# Side-chain changes in a nanobody against a DUF4242 domain-containing protein

The target was a DUF4242 domain-containing protein from Gammaproteobacteria.

Target sequence: MSYLVMERTFDEPMLDADLARMGERLGPCLQDHSVQWLRSYLSSDRRRMICTFQAPDAEAVRMAYRTAGYPFERVWQAMVLPTDAGLAPPTS

Starting nanobody, numbered sequentially along the chain: QVQLVESGGGSVQAGGSLRLSCAASGRTFSNRNMAWFRQAPGKERENVAVITANFEDTYYAESVKGRFTISRDNAKNTVYLQMNSLKPEDTAVYYCAADKYNFFGLYFSENYAYWGQGTQVTVSS

Predicted starting complex, target first:
Amino acid sequence: MSYLVMERTFDEPMLDADLARMGERLGPCLQDHSVQWLRSYLSSDRRRMICTFQAPDAEAVRMAYRTAGYPFERVWQAMVLPTDAGLAPPTS
Amino acid sequence: QVQLVESGGGSVQAGGSLRLSCAASGRTFSNRNMAWFRQAPGKERENVAVITANFEDTYYAESVKGRFTISRDNAKNTVYLQMNSLKPEDTAVYYCAADKYNFFGLYFSENYAYWGQGTQVTVSS
Repeated sequence: MSYLVMERTFDEPMLDADLARMGERLGPCLQDHSVQWLRSYLSSDRRRMICTFQAPDAEAVRMAYRTAGYPFERVWQAMVLPTDAGLAPPTS
Repeated sequence: QVQLVESGGGSVQAGGSLRLSCAASGRTFSNRNMAWFRQAPGKERENVAVITANFEDTYYAESVKGRFTISRDNAKNTVYLQMNSLKPEDTAVYYCAADKYNFFGLYFSENYAYWGQGTQVTVSS
């Protein structure tokens, strides 16, 4: 329903095995809170990550992370640009 | 409920190629991350390759990078594994898998809810 952005930073670079384990632990919790993953961006130094989701609200994302035992820095609701106000309908 | 059927396995000489197919039936194939795993005798099942649903991003085990290519055709509900430059250590039963959660962490078999019955690949020297 809403687009959500989640921000994390890491003291040490995230290895591929760390990312895989995070996904394993978060996956069920995201599903339980109706959080649908869209895509994630990991910085080139692997110390910053942006995840994007669709979810009922930001609290759903926060609860999924808390339940899985993972920290987060910020979760905020977003709109996608360009907006569709006065523009062609989005493609399905 | 997703049903997966692998095909394309067989015997091949080292250096040869095979292409595996995995036909999926049931709902929502296009919304599922898909993977290939393999299991050699006496070894644990291991991830070989992953392709995501949302943007078809791919991941490969280090042992197969540059030799194997995963792809999907959502119109045919099929995922493929092109295996080139095959080696005897690639001998295994290959399994197609579909996830339930649509999230990263796709390296581990525990994130996959649906599995095919497997197809044997044998690479002789």

Every structure and binding outcome described here was computed, and none came from a measurement.

## Phe104Val

What Phe104Val did was reduce predicted binding relative to the starting design, which served as the first baseline. Phe104, in the binder's CDR3 loop, had rested against a hydrophobic patch formed by target Leu19, Met22, Trp37 and Met49. The mutant could not be placed on the target with confidence, so its contacts were unknown. Valine is short and branches close to the backbone, and it probably could not reach far enough into the patch. The change was not kept.

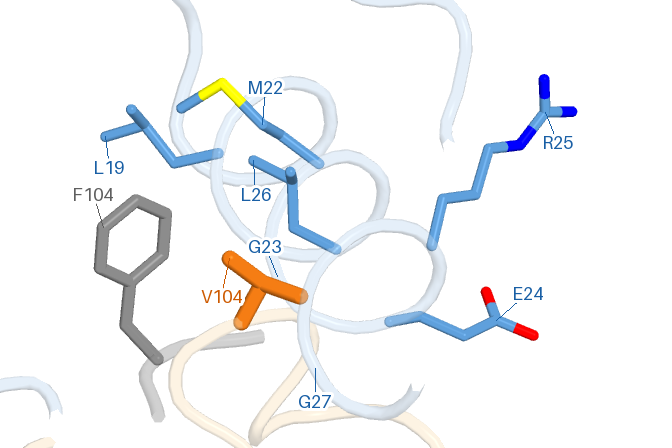
Phe104Val laid onto the baseline pose, with the old side chain in gray, the new one in orange and target residues, including Leu19, Met22 and Gly23, in blue. Throughout, dashed lines are the polar contacts of just the one model drawn; the text goes by what most predictions agree on, which may be fewer bonds.

## Phe104Tyr

Introducing Phe104Tyr into the binder lowered its predicted affinity, and no reliable pose emerged. Tyrosine retained the ring but added a hydroxyl, which is costly to bury without a hydrogen-bond partner. The result suggested that an aromatic ring alone did not satisfy this nonpolar part of the target. Phe104 stayed.

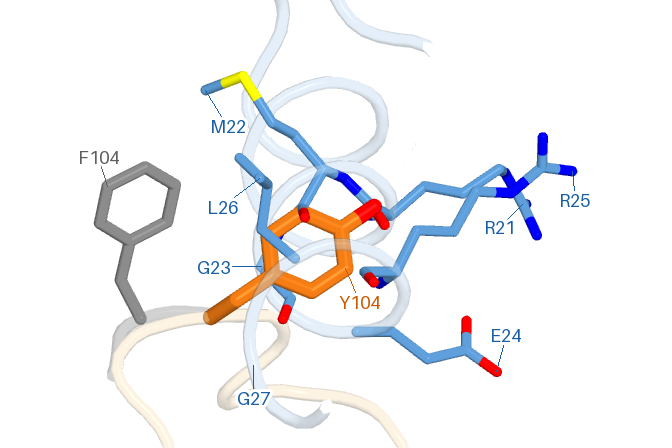
Phe104Tyr overlaid on the baseline pose, beside target residues Arg21 through Gly27.

## Tyr59Leu/Phe104Arg

With Tyr59Leu/Phe104Arg, modelled binding weakened, and the baseline was retained. Tyr59, in CDR2, had made no consistent contact with the target, whereas Phe104 had occupied the hydrophobic patch. A charged arginine at that patch was the likelier cause, although the changes were not separated and the mutant's placement was uncertain.

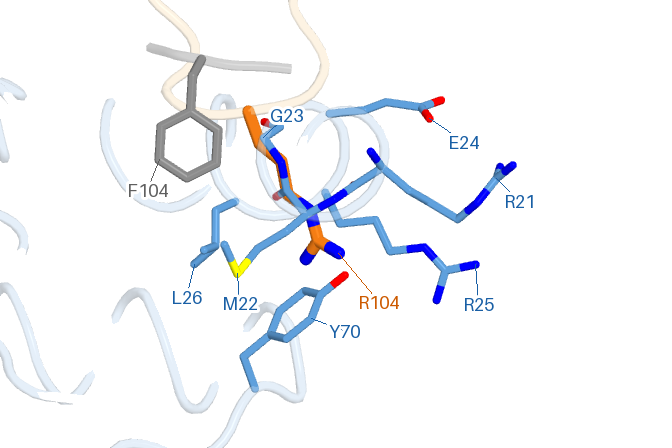
Phe104Arg laid onto the baseline pose, near target Arg21 through Leu26 and Tyr70.

## Asn102Tyr

With Asn102Tyr, the binder was expected to hold the target less avidly. Asn102, in CDR3, had only grazed target Gln36 and Trp37, so its contacts did little to explain the loss. The mutant had no dependable pose and was set aside. A large ring may have crowded the interface or disturbed the shape of the loop.

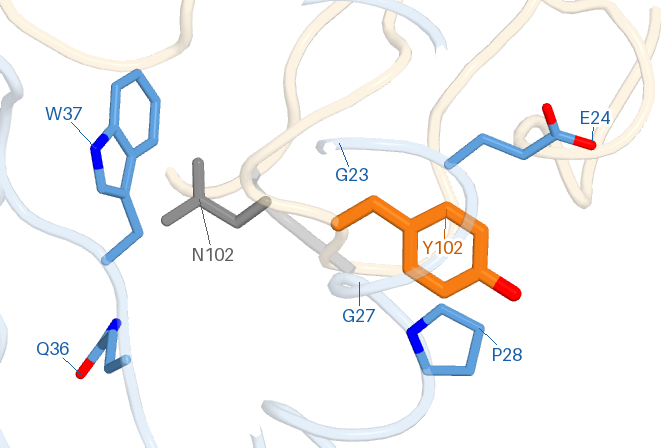
Asn102Tyr on the baseline pose, with target Gly23, Glu24, Gly27, Pro28, Gln36 and Trp37.

## Lys100Tyr/Tyr101Phe

Where Lys100Tyr/Tyr101Phe was made, computed affinity slipped. In the baseline's CDR3, Lys100 had brushed target Gln31, and Tyr101 had lain against Gly27 and Pro28 on a target helix. The changes removed a positive charge from one position and a hydroxyl from the next. Either might have mattered, but no trustworthy complex was obtained, and neither was adopted.

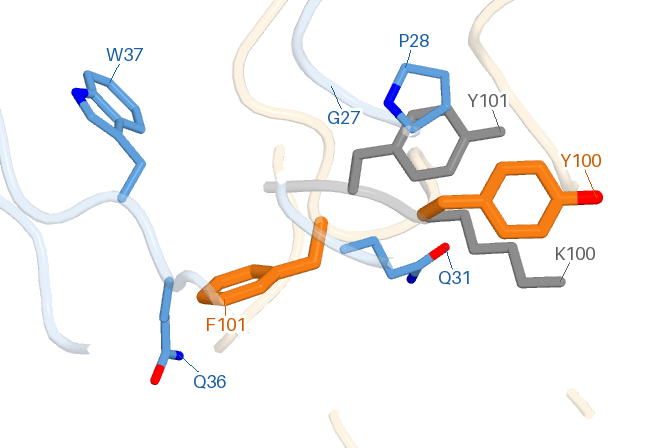
Lys100Tyr/Tyr101Phe superimposed on the baseline pose, with target Gly27, Pro28, Gln31, Gln36 and Trp37.

## Phe55Pro/Asn102Gly

Phe55Pro/Asn102Gly, when placed in the baseline, shifted predicted binding unfavorably and left the pose unresolved. Phe55, in CDR2, had covered Leu38 and Arg39 on a target strand, while Asn102 had made only light contact. Proline restricts a backbone and glycine loosens it, so altered loop shapes may have compounded the loss of the ring. The pair was discarded.

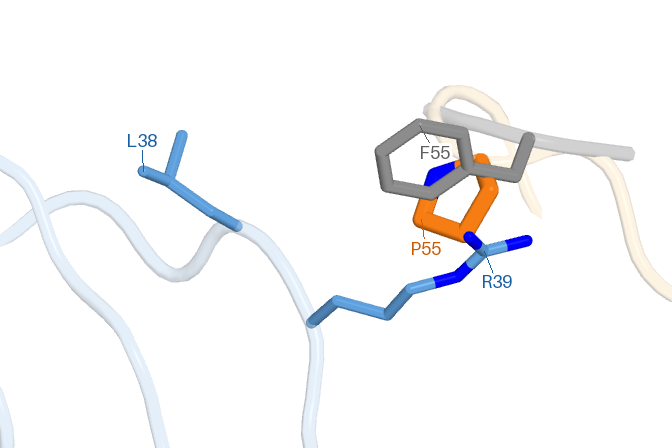
Phe55Pro laid onto the baseline pose, beside target Leu38 and Arg39.

## Phe55Tyr/Asn111Tyr

In effect, Phe55Tyr/Asn111Tyr left predicted binding about as it was. Tyr55 met target Leu38 and Arg39 as phenylalanine had, suggesting that this site could accommodate a hydroxyl. In CDR3, Asn111 had skimmed target Ala20, Gly23 and Glu24, and Tyr111 settled more fully against Ala20 and Glu24. That added packing brought no clear net benefit, and the baseline was unchanged.

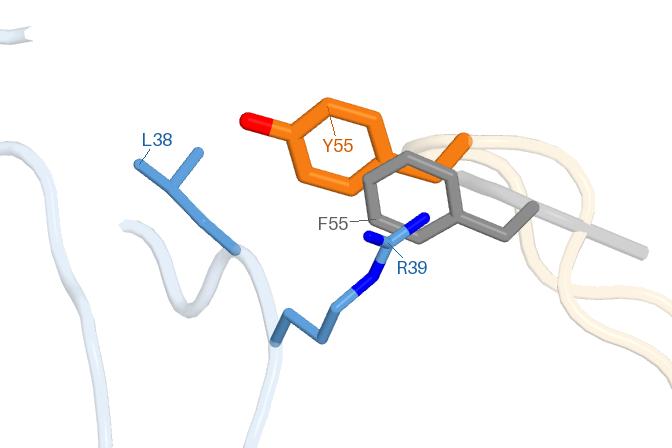
Phe55Tyr beside target Leu38 and Arg39.

## Phe104Thr/Asn111Arg

Introducing Phe104Thr/Asn111Arg lowered the binder's computed affinity. Arginine might in principle have paired with target Glu24, but the model was too uncertain to show such a contact. Threonine resembles valine in shape and is more polar, so it was plausibly a poor match for the patch that Phe104 had filled. Neither change was carried forward.

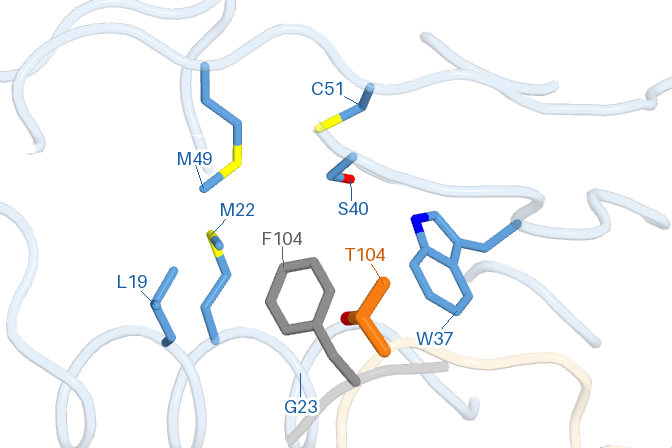
Phe104Thr among target residues including Leu19, Met22, Trp37 and Met49.

## Phe103Thr/Phe108Leu

With Phe103Thr/Phe108Leu, predicted binding weakened. Phe103 of CDR3 had spanned Gly23, Leu26, Gly27 and Leu30 on the target's helical surface and Trp37 and Phe53 on its strands. Phe108, further along the loop, had leaned on target Ala20. A small polar threonine seemed unlikely to replace such broad hydrophobic packing, although Leu108 could also have contributed. The mutant lacked a convincing pose and was dropped.

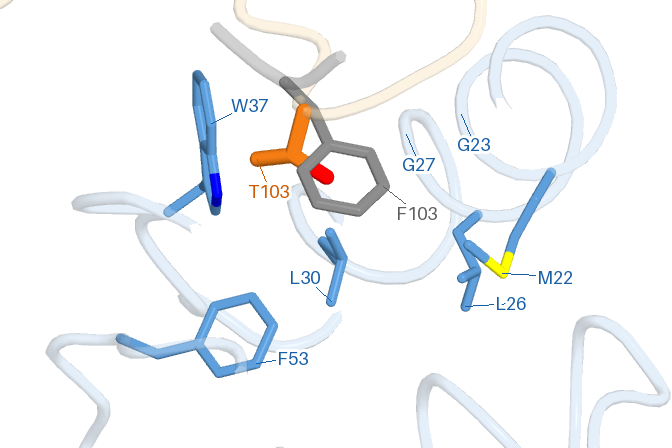
Phe103Thr overlaid on the baseline pose, among target residues including Leu26, Leu30, Trp37 and Phe53.

## Phe55Leu

With Phe55Leu, the binder was predicted to bind more avidly, and this mutant became the baseline. Leu55 kept the contacts with target Leu38 and Arg39, so a ring was not required there.

The contacts that changed lay elsewhere. Binder Thr52 came against target Trp37, and binder Asn102 gained a hydrogen bond to the backbone of target Ala20 along with packing against Gly23. Meanwhile, binder Tyr101 lost target Pro28, and binder Phe103 lost target Gly23 and Phe53. The smaller side chain apparently let the nanobody sit differently, which may have accounted for the gain.

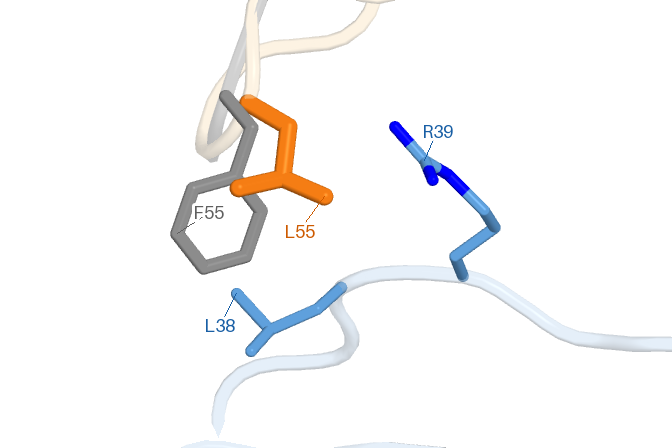
Phe55Leu beside target Leu38 and Arg39, with the previous binder laid onto the new pose.

## Tyr101Leu/Asn102Gln

Where Tyr101Leu/Asn102Gln was made, predicted affinity fell. In the new baseline, Tyr101 had contacted target Gln31, while Asn102 had hydrogen-bonded to the backbone of target Ala20 and Glu24 and rested against Gly23 and Glu24. Glutamine carries the same amide one carbon further out, which could have spoiled that geometry, and leucine lacks tyrosine's flat face. Without a reliable pose, neither explanation could be checked. The baseline stood.

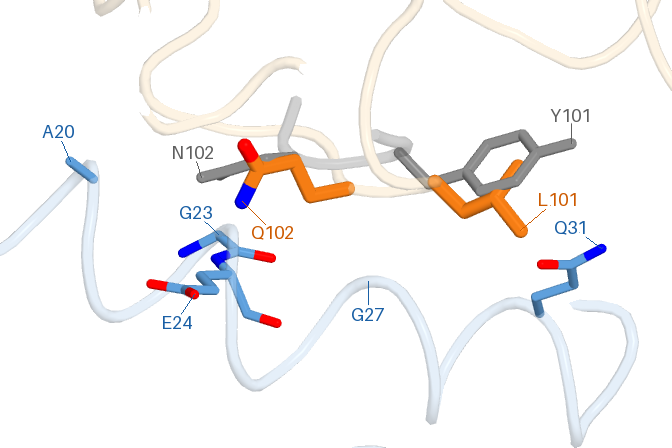
Tyr101Leu/Asn102Gln with target Ala20, Gly23, Glu24, Gly27 and Gln31.

## Leu55Tyr/Phe104Leu

Leu55Tyr/Phe104Leu, when placed in the baseline, shifted modelled binding favorably, and both changes were carried forward. Tyr55 retained target Leu38 and Arg39. Phe104 had by now been touching target Leu19, Met22, Gly23, Met49 and Cys51, of which Leu104 kept only Leu19 and Met22. However, binder Tyr101 recovered target Pro28 and binder Phe103 recovered target Gly23 and Phe53, while the contacts recently gained by Thr52 and Asn102 disappeared.

Leucine is fully nonpolar and reaches further than valine, which may explain why it was accommodated where the earlier replacements were not. The gain, though, could be assigned only to the pair.

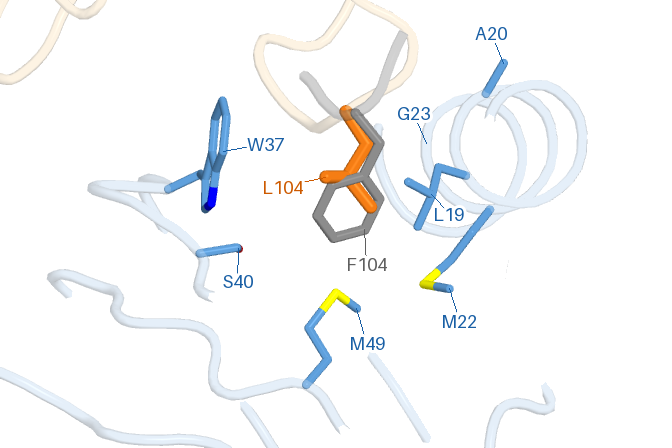
Phe104Leu among target residues including Leu19, Met22, Gly23, Trp37 and Met49.

## Phe108Tyr

What Phe108Tyr did was sharply reduce predicted binding. Phe108 had lain across Asp16, Ala17 and Ala20 on a target helix, and with the added hydroxyl the binder could no longer be positioned with confidence. Alanines let a ring approach closely but offer no side-chain hydrogen bonds, so the hydroxyl may have lacked room or a suitable partner. Phe108 was retained.

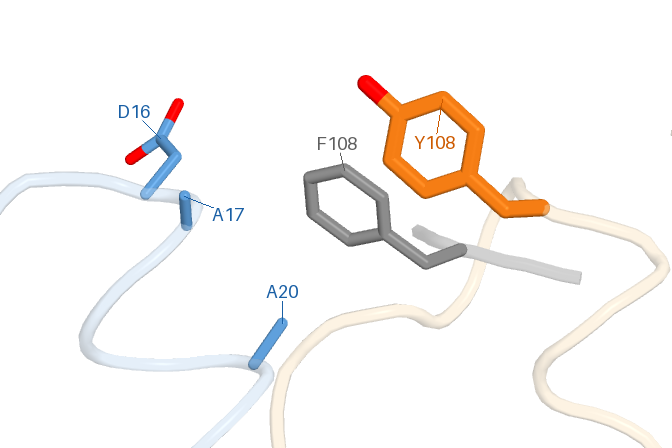
Phe108Tyr beside target Asp16, Ala17 and Ala20.

## Phe103Trp/Asn111Met

Introducing Phe103Trp/Asn111Met greatly raised predicted affinity and established a new baseline. Like the phenylalanine before it, Trp103 contacted target Gly23, Leu26, Leu30, Trp37 and Phe53. It exchanged target Cys51 for Met22 and added a hydrogen bond to the backbone of Leu19. Tryptophan's ring NH can donate such a bond, whereas phenylalanine's side chain cannot.

Met111 gave up asparagine's hydrogen bonds to target Glu24 and the Ala20 backbone, resting against Ala20 instead. Binder Thr52 and Asn102 gained packing against target Trp37, and Asn102 also bonded to its backbone. Binder Leu104 lost target Met22, and binder Leu106 lost target Trp37. A larger ring with a polar anchor was an attractive explanation, but neither change was tested alone.

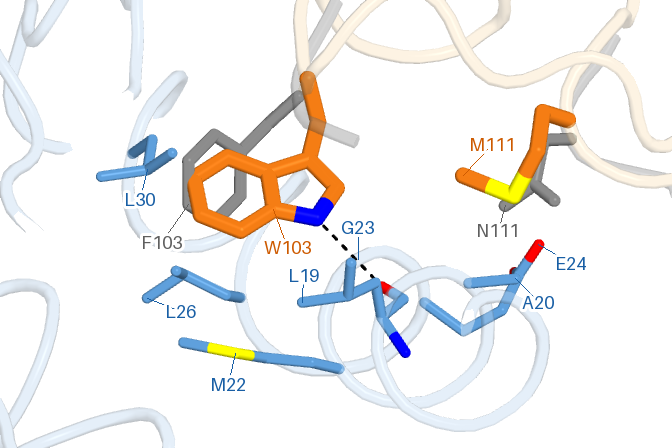
Phe103Trp/Asn111Met with target Leu19, Ala20, Met22, Gly23, Glu24, Leu26 and Leu30.

## Phe108Tyr alongside Trp103 and Met111

With Phe108Tyr in this baseline, computed binding weakened again, though less severely. This time the pose was interpretable, and Tyr108 touched target Asp16, Ala17 and Ala20 just as Phe108 had. The contacts therefore did not explain the loss, but the repeated result pointed to a cost of the hydroxyl itself. The change was not kept.

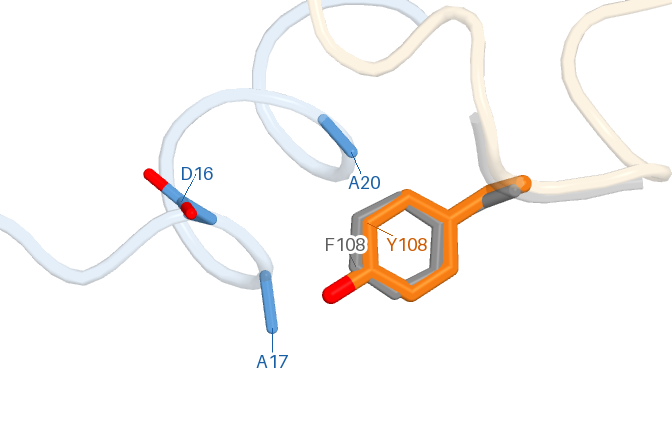
Phe108Tyr in the Trp103/Met111 binder, beside target Asp16, Ala17 and Ala20.

## Tyr101Gln/Gly105Gln

With Tyr101Gln/Gly105Gln, the binder was expected to bind far less avidly, and its placement became uncertain. Tyr101 had covered target Gly27, Pro28 and Gln31, while Gly105 in the same loop had only grazed target Trp37. A flexible glutamine may have been a poor substitute for a ring lying on the helix, and a side chain at position 105 may have crowded or strained the loop. Both changes were discarded.

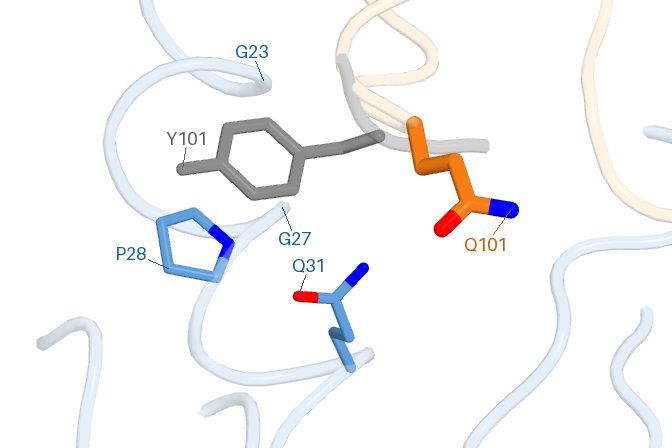
Tyr101Gln laid onto the baseline pose, with target Gly23, Gly27, Pro28 and Gln31.

## Leu106Phe/Phe108Leu

Where Leu106Phe/Phe108Leu was made, modelled affinity slipped. Phe106, in CDR3, reached only the target residues that leucine had, Leu19 and Ala20. Leu108 held target Asp16 but lost Ala17 and Ala20. Elsewhere, binder Asn54 gained a hydrogen bond to target Gln36, and binder Asn102 lost its packing against target Trp37. The new ring apparently did not compensate for the one removed, and the baseline stayed.

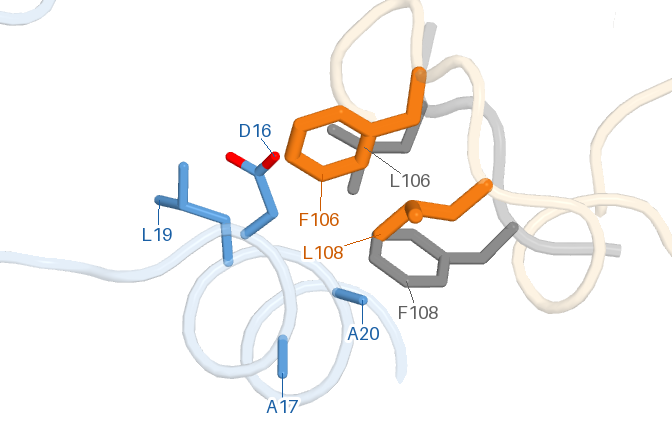
Leu106Phe/Phe108Leu with target Asp16, Ala17, Leu19 and Ala20.

## Thr52Gln/Phe108Val

Thr52Gln/Phe108Val, when placed in the baseline, shifted predicted binding unfavorably and was not adopted. In CDR2, Gln52 scarcely reached target Trp37, against which threonine had rested. Val108 kept target Asp16 but, like leucine, lost both alanines. Binder Asn102 also lost its hydrogen bond to the backbone of target Trp37.

In return, binder Asn54 gained packing against target Trp37 and a hydrogen bond to the Leu38 backbone, and binder Leu106 reached target Asp16. These additions seemingly did not offset the losses.

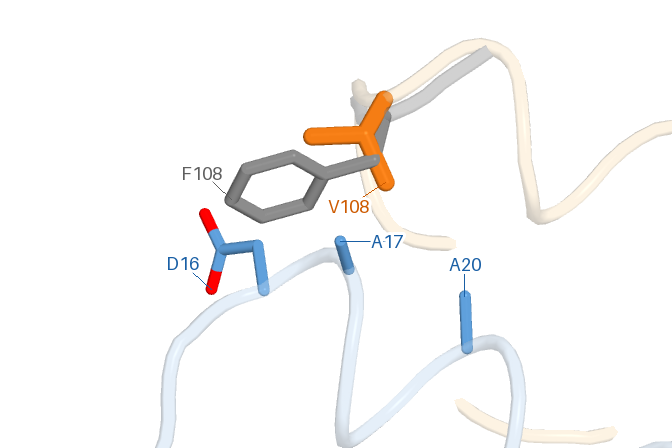
Phe108Val beside target Asp16, Ala17 and Ala20, with the baseline binder laid onto the mutant's pose.

## Phe55Tyr/Phe103Trp/Phe104Leu/Asn111Met

The best design overall carried Phe55Tyr/Phe103Trp/Phe104Leu/Asn111Met. It was predicted to bind far better than the starting nanobody, and its interface was modelled with confidence.

Final sequence: QVQLVESGGGSVQAGGSLRLSCAASGRTFSNRNMAWFRQAPGKERENVAVITANYEDTYYAESVKGRFTISRDNAKNTVYLQMNSLKPEDTAVYYCAADKYNWLGLYFSEMYAYWGQGTQVTVSS

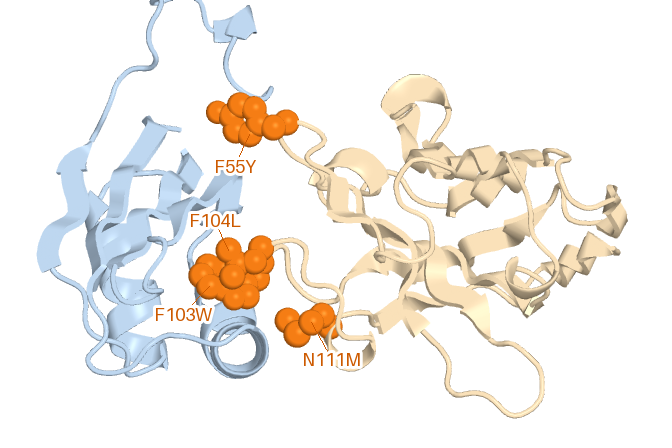
The whole final complex, with the target in pale blue, the binder in pale orange and the side chains that differ from the start as orange spheres.

## What the predictions favored

The predictions favored a largely hydrophobic CDR3 bridging the target's helices and strands. At its center, Trp103 lay among target Met22, Gly23, Leu26, Leu30, Trp37 and Phe53 and bonded to the Leu19 backbone. Position 104 suited a sizeable nonpolar side chain, leucine or phenylalanine, against target Leu19, Trp37 and Met49. Rings covered the helical surface, with Tyr101 over target Gly27, Pro28 and Gln31, and Phe108 over target Asp16, Ala17 and Ala20. Binder Leu106 and Met111 added nonpolar packing around that last alanine.

Along the target's strand, compact polar binder residues (Thr52, Asn54 and Asn102) engaged Trp37, while binder position 55 accepted leucine, phenylalanine or tyrosine against target Leu38 and Arg39. The final model also showed salt bridges from binder Asp57 to target Arg39 and from binder Lys100 to target Glu24, and a hydrogen bond from binder Tyr107 to target Asp16, none of them tested in isolation.

The changes most clearly disfavored, because they were made singly, were valine or tyrosine at binder position 104 and tyrosine at 102 or 108. Paired changes gave weaker grounds for avoiding threonine or arginine at 104, smaller aliphatic residues at 108, loss of the ring at 101 or 103, proline at 55 and glutamine at 52, 102 or 105.